Interviewer: What chemical problem does this site pose?

Designer: The target, a MarR-family DNA-binding transcriptional regulator from Sphingopyxis, offers a largely helical surface where greasy side chains lie among charged and polar ones. A binder has to cover the former while accommodating the latter. All structures and outcomes here are computed predictions, untested by experiment.

Interviewer: We begin with a 64-residue minibinder, and each candidate is compared with the parent, the best design so far.

The target sequence is: MGQSSLAARDMNDRRSGKPEDFEHHVSTLILQLEELLAERPRIGGQSQTSLRPSPGTPRNDEYPPDHRIADLKSFPQGRAARARELIRQRQLRSQFLPPSLFGEPGWDMLLDLYAAHYQSKPVSVSSLCIASGVPATTALRAIETMEREGCLIRERDPSDKRRIFLRISEARRAELDAYFDQLGS

The starting binder is: SGKYSHLSLSQWQEATISVIDEMLRLNAEKIKSVEESPDFDPEYHSYLLSFKRFLQSLKREVAQ

In silico complex, binder last:
Amino acid sequence: MGQSSLAARDMNDRRSGKPEDFEHHVSTLILQLEELLAERPRIGGQSQTSLRPSPGTPRNDEYPPDHRIADLKSFPQGRAARARELIRQRQLRSQFLPPSLFGEPGWDMLLDLYAAHYQSKPVSVSSLCIASGVPATTALRAIETMEREGCLIRERDPSDKRRIFLRISEARRAELDAYFDQLGS
Amino acid sequence: SGKYSHLSLSQWQEATISVIDEMLRLNAEKIKSVEESPDFDPEYHSYLLSFKRFLQSLKREVAQ
């Protein structure tokens, strides 16, 4: 049933260039890889500490009024830019301080998903693992935990069901909106 | 309780490394294609190099 290079002379793939066979093949292999990694046989039974369990609840009475209306006019780009700036600041720490002092892959992944949401950018498993800044097995395990805890969801591309992307969950997005609103006061 | 839960560690390592190696092969072909393109895309090229390093690191971790 190979149809990778023959793919879609029919109407679903008549773009100017070839379809991204690489992206499709890698997406399939990533799914298989995730299944395999979930089933690693254990020797010695060493368990890993969990990611951060739950977000804080925003404090409603601390929400300042109104200067943020101008920020709302630029909200999608402005919010992504704030998240990207925080990511840059966190990455900059390792240029000056020992990297072993830092390591919050769940937070860094959540920031990346949050920014991507407001940039309307798709996020693949591999790109999120790269964004996490931690070793690959740790990154993949963190993604699995975040999905289980309702921090991210997997979503099929509606135009191409072979492609799966990661999105921040609505609940975590709303919580990060409140968090960044507090930072702006 | 999954599809691969019956594998020994060495069988699991071999199967997992085989998937990683296939991805490395595809990634190398894509890197070559991008480097030979008249419309060279440096951001995509940098991504592909980062993905290569991610896969190589994962392979080392799996082999342990």
């Amino acid at each position: 049933m190979g149809q990778s290079s023959l793919a879609a002379r029919d109407m679903n793939d008549r773009r100017s260039g070839k379809p991204e066979d690489f992206e499709h093949h890698v997406s399939t292999l990533i799914l298989q890889l995730e299944e395999l990694l979930a089933e690693r046989p254990r020797i010695g039974g060493q368990s890993q500490t969990s990611l951060r369990p739950s977000p804080g609840t925003p404090r409603n009475d601390e929400y300042p009024p109104d200067h943020r209306i101008a920020d709302l006019k630029s909200f999608p780009q402005g919010r992504a830019a704030r998240a990207r700036e925080l990511i840059r600041q966190r990455q900059l720490r390792s240029q000056f301080l020992p990297p072993s002092l830092f390591g919050e892959p769940g937070w860094d992944m959540l920031l990346d998903l949050y920014a991507a949401h407001y940039q309307s950018k798709p996020v693949s498993v591999s790109s999120l693992c790269i964004a996490s800044g931690v070793p690959a097995t740790t990154a993949l395990r963190a993604i699995e935990t975040m999905e289980r805890e309702g921090c991210l969801i997997r979503e099929r591309d509606p135009s191409d069901k072979r492609r799966i992307f990661l999105r921040i969950s609505e609940a975590r997005r709303a919580e990060l909106d409140a968090y960044f609103d507090q930072l702006g006061s | 309780s999954g599809k691969y839960s019956h594998l020994s560690l060495s069988q699991w390592q071999e199967a997992t490394i085989s998937v990683i190696d296939e991805m490395l092969r595809l990634n190398a072909e894509k890197i070559k294609s991008v480097e030979e393109s008249p419309d060279f895309d440096p951001e995509y090229h940098s991504y592909l190099l980062s993905f290569k390093r991610f896969l190589q690191s994962l392979k080392r971790e799996v082999a342990q």

What does the binder replacement L26D do?

Designer: Predicted affinity falls. In the binder's first helix, L26 packs against target F22 and H25. Aspartate hydrogen-bonds to H25 but gives up that packing, and the pose shifts. The polar bond probably cannot repay the lost nonpolar contact.

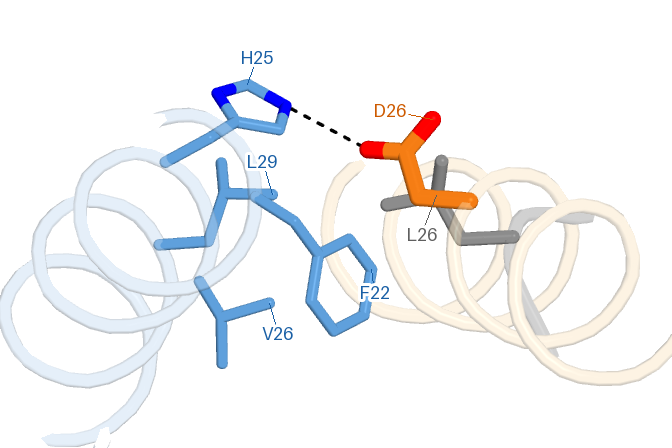
L26D near target F22, H25, V26 and L29, with the old side chain gray, the new one orange and target residues blue. The close-ups each come from a single predicted structure, whose polar contacts are dashed; a bond that most other predictions lack is treated as absent in the text.

Interviewer: What about T16D+Y47N+L58M?

Designer: It is predicted to weaken binding severely, and no reliable pose emerges. In the parent, T16 grazes target L33, L36 and L37, while on the second helix Y47 hydrogen-bonds to target S126 and L58 rests on target L33 and A136. A charge beside those leucines may be costly, but the replacements cannot be separated.

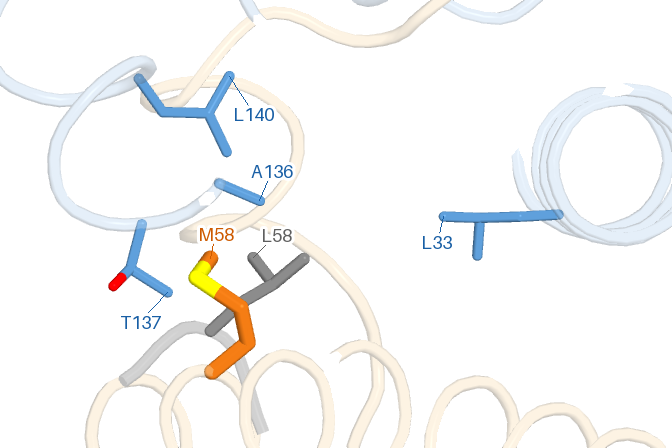
L58M with target L33, A136, T137 and L140.

Interviewer: And K3L+Y4M+L9Q+S50Q?

Designer: Predicted affinity hardly moves. In the binder's N-terminal loop, Y4 lies against target E35, L36 and E39, whereas methionine keeps only L36. Q9 touches target I43 as leucine does, and positions 3 and 50 remain peripheral. The shifted pose adds a salt bridge from binder E61 to target R40, perhaps offsetting the losses.

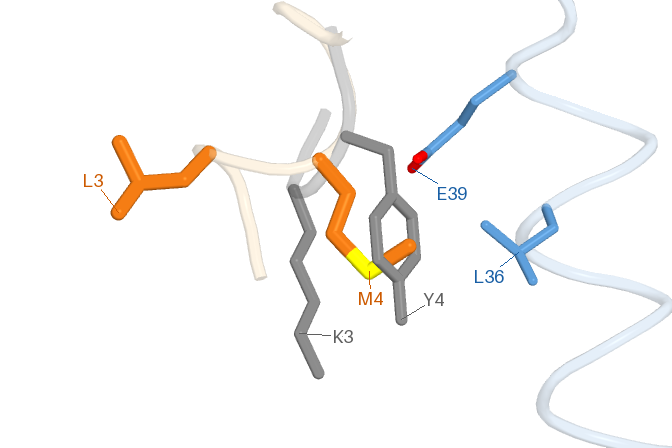
Y4M+K3L with target L36 and E39, the old binder overlaid on the new pose.

Interviewer: How does S5H+L26A+S50N+F51K fare?

Designer: It is computed to be strongly unfavorable, with a different pose. Alanine loses L26's packing on target F22 and H25. On the second helix, F51 leaves target V26 and S126, and its lysine substitute meets target I130. Positions 5 and 50 make little contact either way. Removing two large hydrophobic side chains together is a plausible cause.

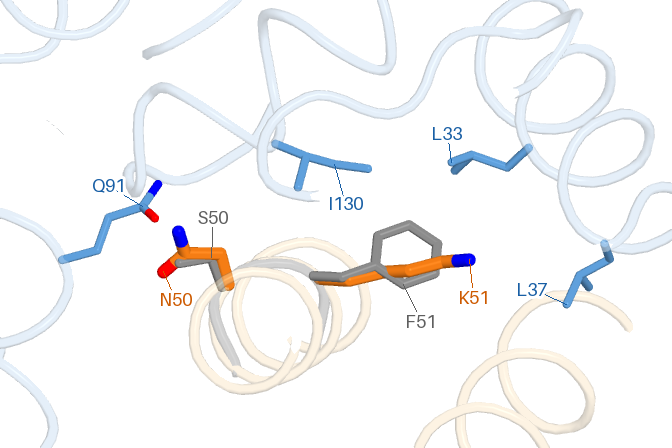
F51K+S50N with target L33, L37, Q91 and I130, the old binder overlaid on the new pose.

Interviewer: What happens with Q13H+A15L+I20Q+F54W?

Designer: The computed effect is about neutral. On the first helix, H13 gains a hydrogen bond to target R40, L15 reaches target L36, and Q20 keeps isoleucine's contact with target L33. As the pose shifts, position 54 trades target C129 and A136 for L72 and F75. These new contacts bring no net predicted gain.

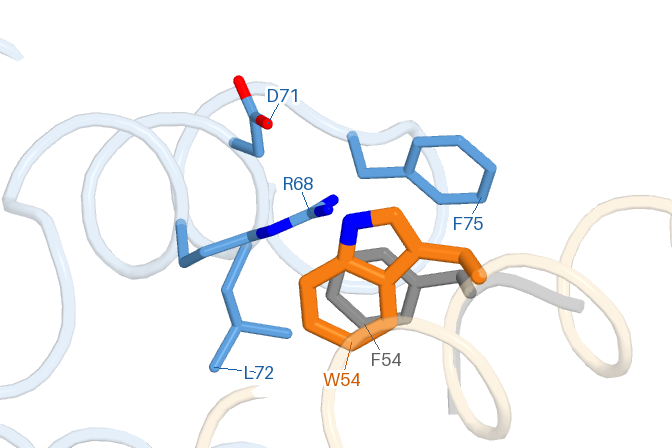
F54W with target R68, D71, L72 and F75, the old binder overlaid on the new pose.

Interviewer: And F54Y alone?

Designer: Predicted binding is essentially unchanged. Tyrosine also leaves target C129 and A136, settling against D71, L72 and F75 and hydrogen-bonding to the backbone of R68. This second-helix position seems able to use either patch.

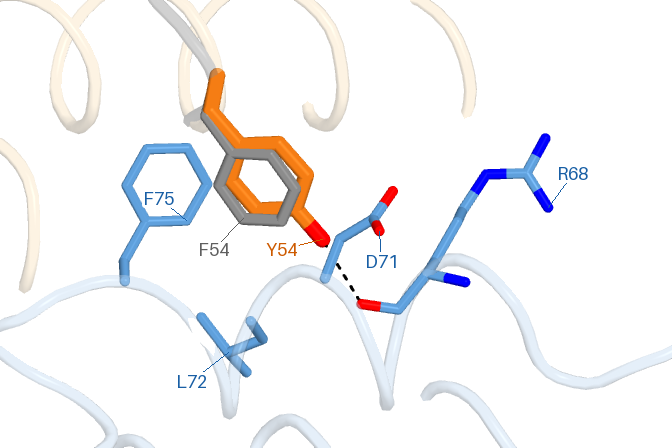
F54Y with target R68, D71, L72 and F75, the old binder overlaid on the new pose.

Interviewer: What does K3E+V19N+F51M give?

Designer: It is predicted to impair binding. V19, in the first helix, nestles among target L29, Q32 and L33, but asparagine retains only L29. M51 packs on target F22 and V26, and position 3 stays marginal. A polar amide may suit those leucines poorly, though it is not tested alone.

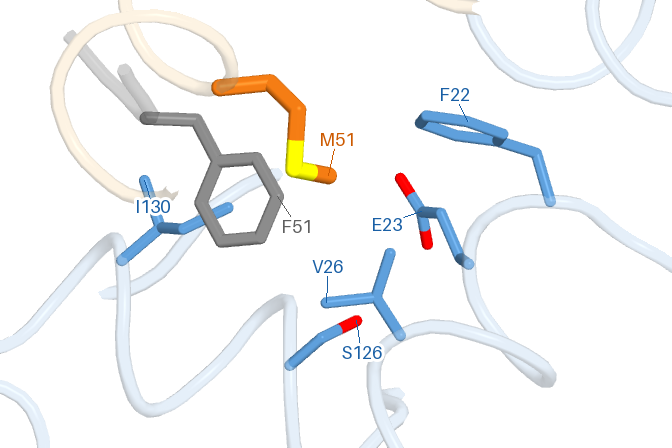
F51M with target F22, E23, V26, S126 and I130.

Interviewer: How about L9Y+F51L+F54V?

Designer: Predicted affinity stays about level. Y9 keeps leucine's contact with target I43, adds P41 and hydrogen-bonds to R40. In a shifted pose, L51 and V54 both leave their former partners for target F75. Smaller hydrophobic residues appear tolerable there, at least alongside Y9.

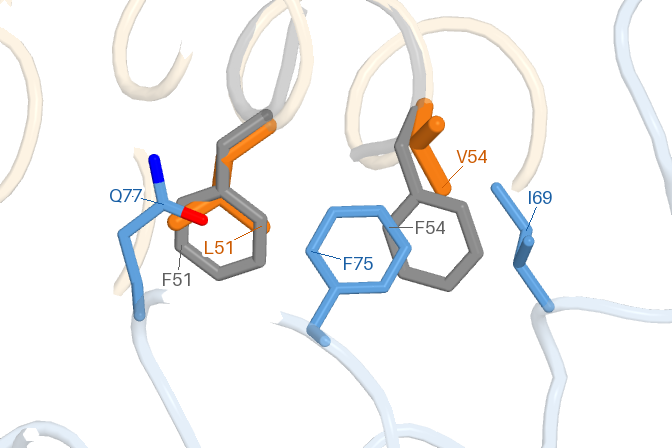
F54V+F51L with target I69, F75 and Q77, the old binder overlaid on the new pose.

Interviewer: What comes of S5A+M23L+K30E+Y44F?

Designer: Predicted affinity rises, and this candidate becomes the parent. In the first helix, L23 keeps methionine's contacts with target L29 and I30 while exchanging L33 for V26. The backbone of A5 hydrogen-bonds to target E39, E30 touches target F22 as lysine does, and F44 only brushes target Q119 and S120. The shifted pose also brings binder Y47 against target Q77 and Q119. No single replacement can claim the gain.

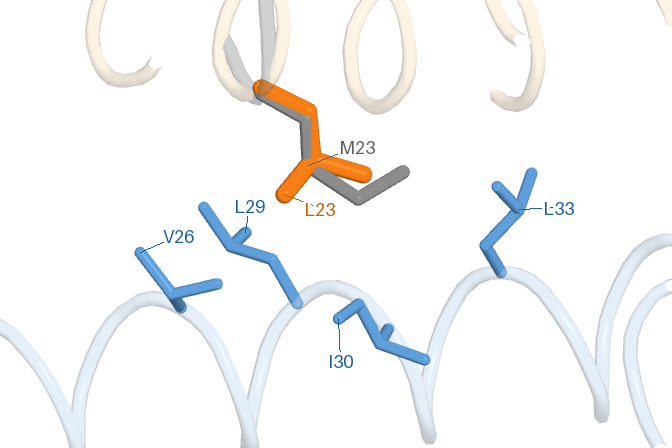
M23L with target V26, L29, I30 and L33, the old binder overlaid on the new pose.

Interviewer: From that parent, what about L23I+L26M+L55M+L58F?

Designer: The set is computed to be unfavorable. I23 keeps target L29 but loses V26 and I30, and M26 loses target F22. Position 55 still barely reaches target L33. F58 adds target A136, T137 and L140 to L33 and L37, while binder Y47 leaves target Q77 and Q119. Shape seems to matter even when every replacement is hydrophobic.

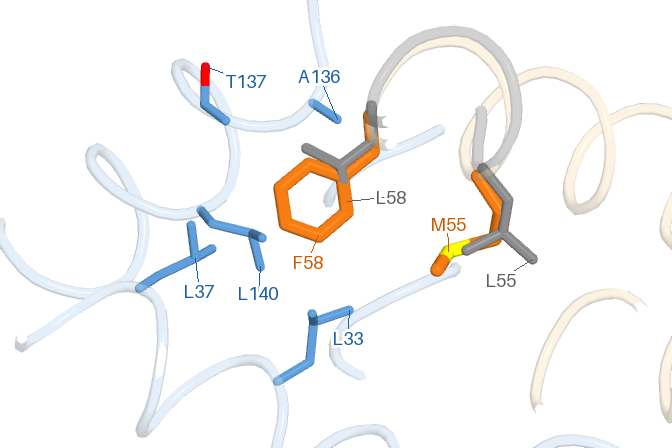
L58F+L55M with target L33, L37, A136, T137 and L140, the old binder overlaid on the new pose.

Interviewer: And L9E+E14K+L23M?

Designer: Binding is predicted to weaken. Glutamate loses L9's packing on target I43, position 14 has no lasting contact either way, and M23 swaps target V26 back for L33. Binder Y47 again leaves target Q77 and Q119. The charge at 9 or the restored methionine could be responsible.

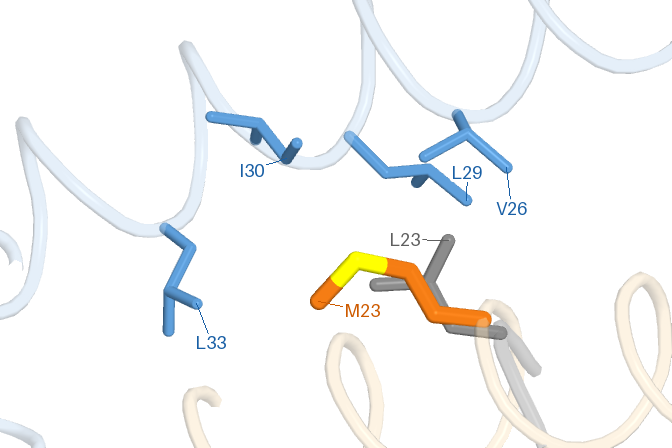
L23M with target V26, L29, I30 and L33, the old binder overlaid on the new pose.

Interviewer: What does reverting with A5S do?

Designer: It makes no appreciable difference to predicted affinity. Both residues hydrogen-bond to target E39 through the loop's backbone, so that bond does not require alanine. The parent keeps A5.

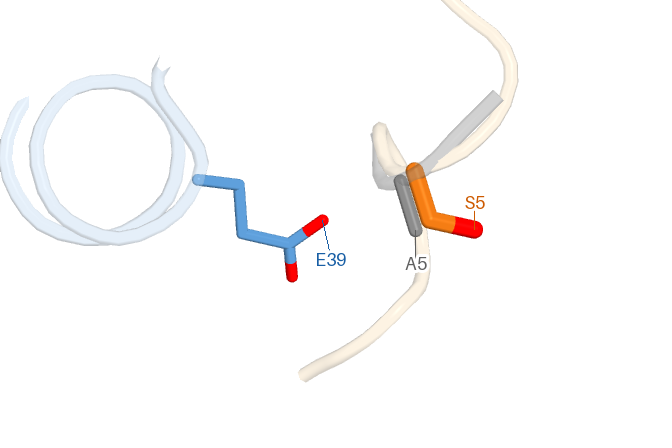
A5S with target E39, the old binder overlaid on the new pose.

Interviewer: What about W12D?

Designer: Predicted affinity falls sharply. W12, early in the first helix, spreads across target L36, L37, R40 and P41 and hydrogen-bonds to the backbone of L36. Aspartate retains only R40, and the binder's N-terminal loop loses contacts too. A small charged group presumably cannot replace that broad ring.

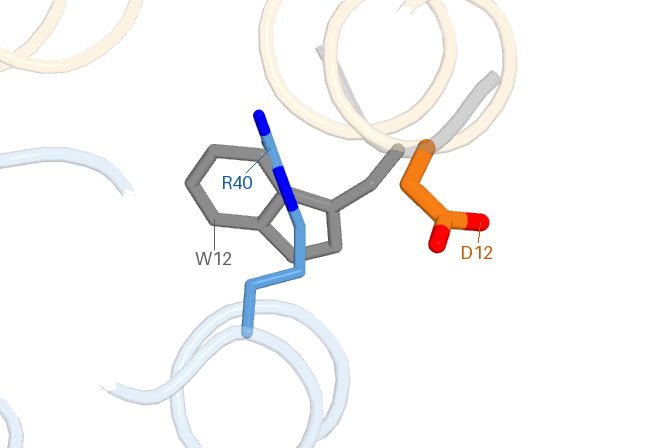
W12D with target R40, the old binder overlaid on the new pose.

Interviewer: And K52E?

Designer: It is predicted to improve binding and is carried forward. Neither residue at this second-helix position touches the target steadily, so direct contacts do not explain it. Elsewhere, binder E22 and D41 gain hydrogen bonds to target H25 and S120 respectively, and binder F44 packs on target Q119, while binder Y47 leaves target Q77 and Q119.

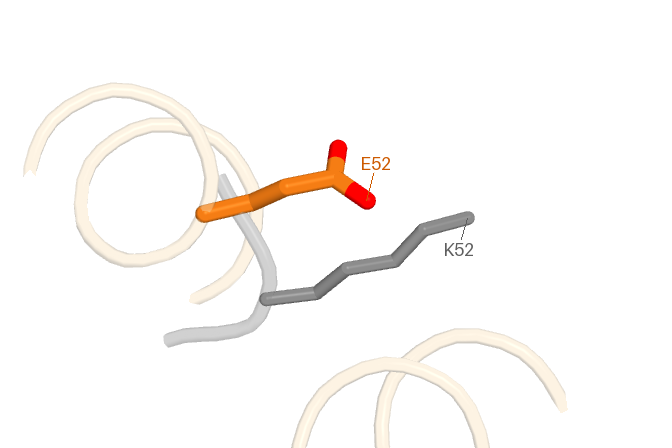
K52E, with no target residue close enough to be drawn.

Interviewer: How does F44Y+Y47D+Q56E fare?

Designer: It is computed to be favorable, giving a new parent. On the second helix, position 44 stays against target Q119 and S120, position 47 stays against target P76, and position 56 has no steady partner. The contacts leave the gain unexplained. Added negative charge may help, as it might with K52E, but that is an inference.

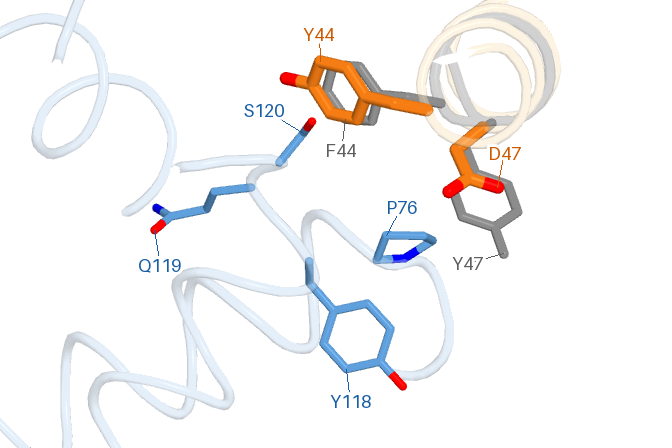
F44Y+Y47D with target P76, Y118, Q119 and S120.

Interviewer: What happens with F51N?

Designer: It is predicted to impair binding heavily. In this parent, F51 sits among target I30, L72, F75 and Q77. Asparagine instead hydrogen-bonds to target K73 and the backbone of I69, and the shift pulls binder L23 off target I30. Polar bonds apparently cannot substitute for filling that largely hydrophobic space.

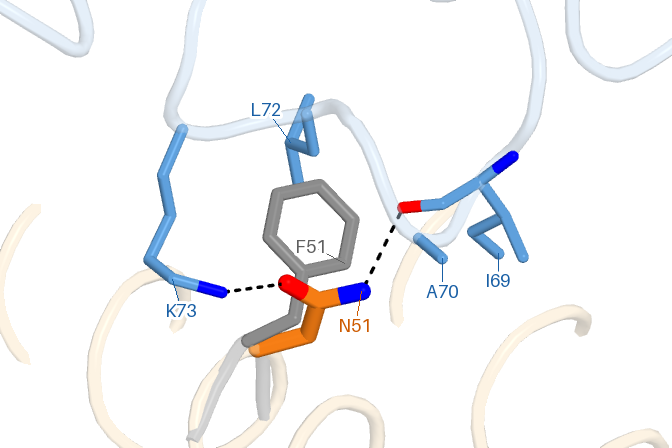
F51N with target I69, A70, L72 and K73, the old binder overlaid on the new pose.

Interviewer: And W12M?

Designer: Predicted affinity falls steeply. Methionine touches target L36, E39 and R40 but loses L37, P41 and tryptophan's hydrogen bond. Binder G2, K3 and A5 also lose their backbone bonds to target E39. Taken with W12D, this suggests that hydrophobicity alone is insufficient, and that the indole's breadth and NH group may both matter.

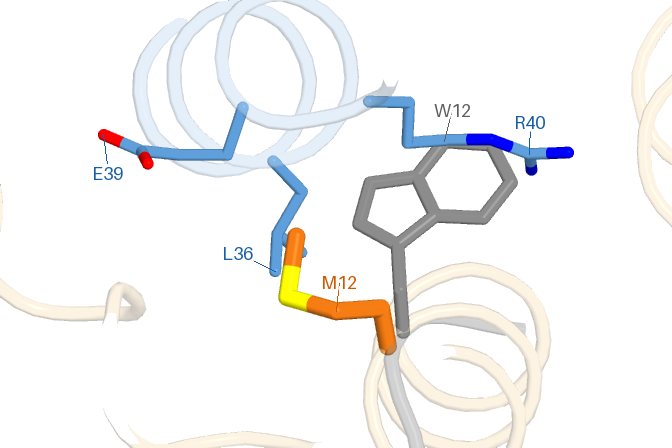
W12M with target L36, E39 and R40, the old binder overlaid on the new pose.

Interviewer: Which design comes out best overall?

Designer: The one carrying S5A+M23L+K30E+Y47D+K52E+Q56E, with position 44 back to tyrosine. It is predicted to strengthen binding greatly over the start, and its interface is modelled with confidence.

Its sequence is: SGKYAHLSLSQWQEATISVIDELLRLNAEEIKSVEESPDFDPEYHSDLLSFERFLESLKREVAQ

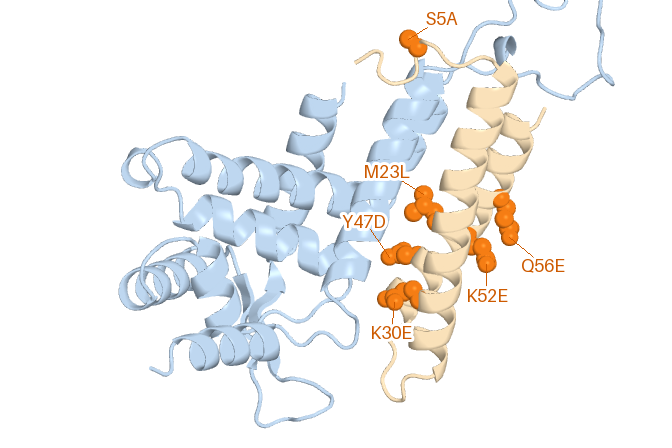
The final complex, with the target pale blue, the binder pale orange and side chains that differ from the start as orange spheres.

Interviewer: So what does this target want from a binder?

Designer: The predictions favor tryptophan at binder position 12, against target L36, L37, R40 and P41, and a sizeable hydrophobic residue at 51, here phenylalanine among target I30, L72 and F75. They favor nonpolar V19, L23, L26 and L58 along the target helix from F22 to L37, with the clearest evidence for L26. Position 54 is more permissive, accepting several hydrophobic or aromatic residues.

Around that core, the binder's N-terminal backbone bonds to target E39, and binder E30 and E61 form salt bridges with target K18 and R68 respectively. Acidic residues are favored at 52 and, as part of a group, at 47 and 56, for uncertain reasons. The predictions argue against replacing W12 with aspartate or methionine, and against trading the packing at 26 or 51 for small polar side chains, even ones that make new hydrogen bonds.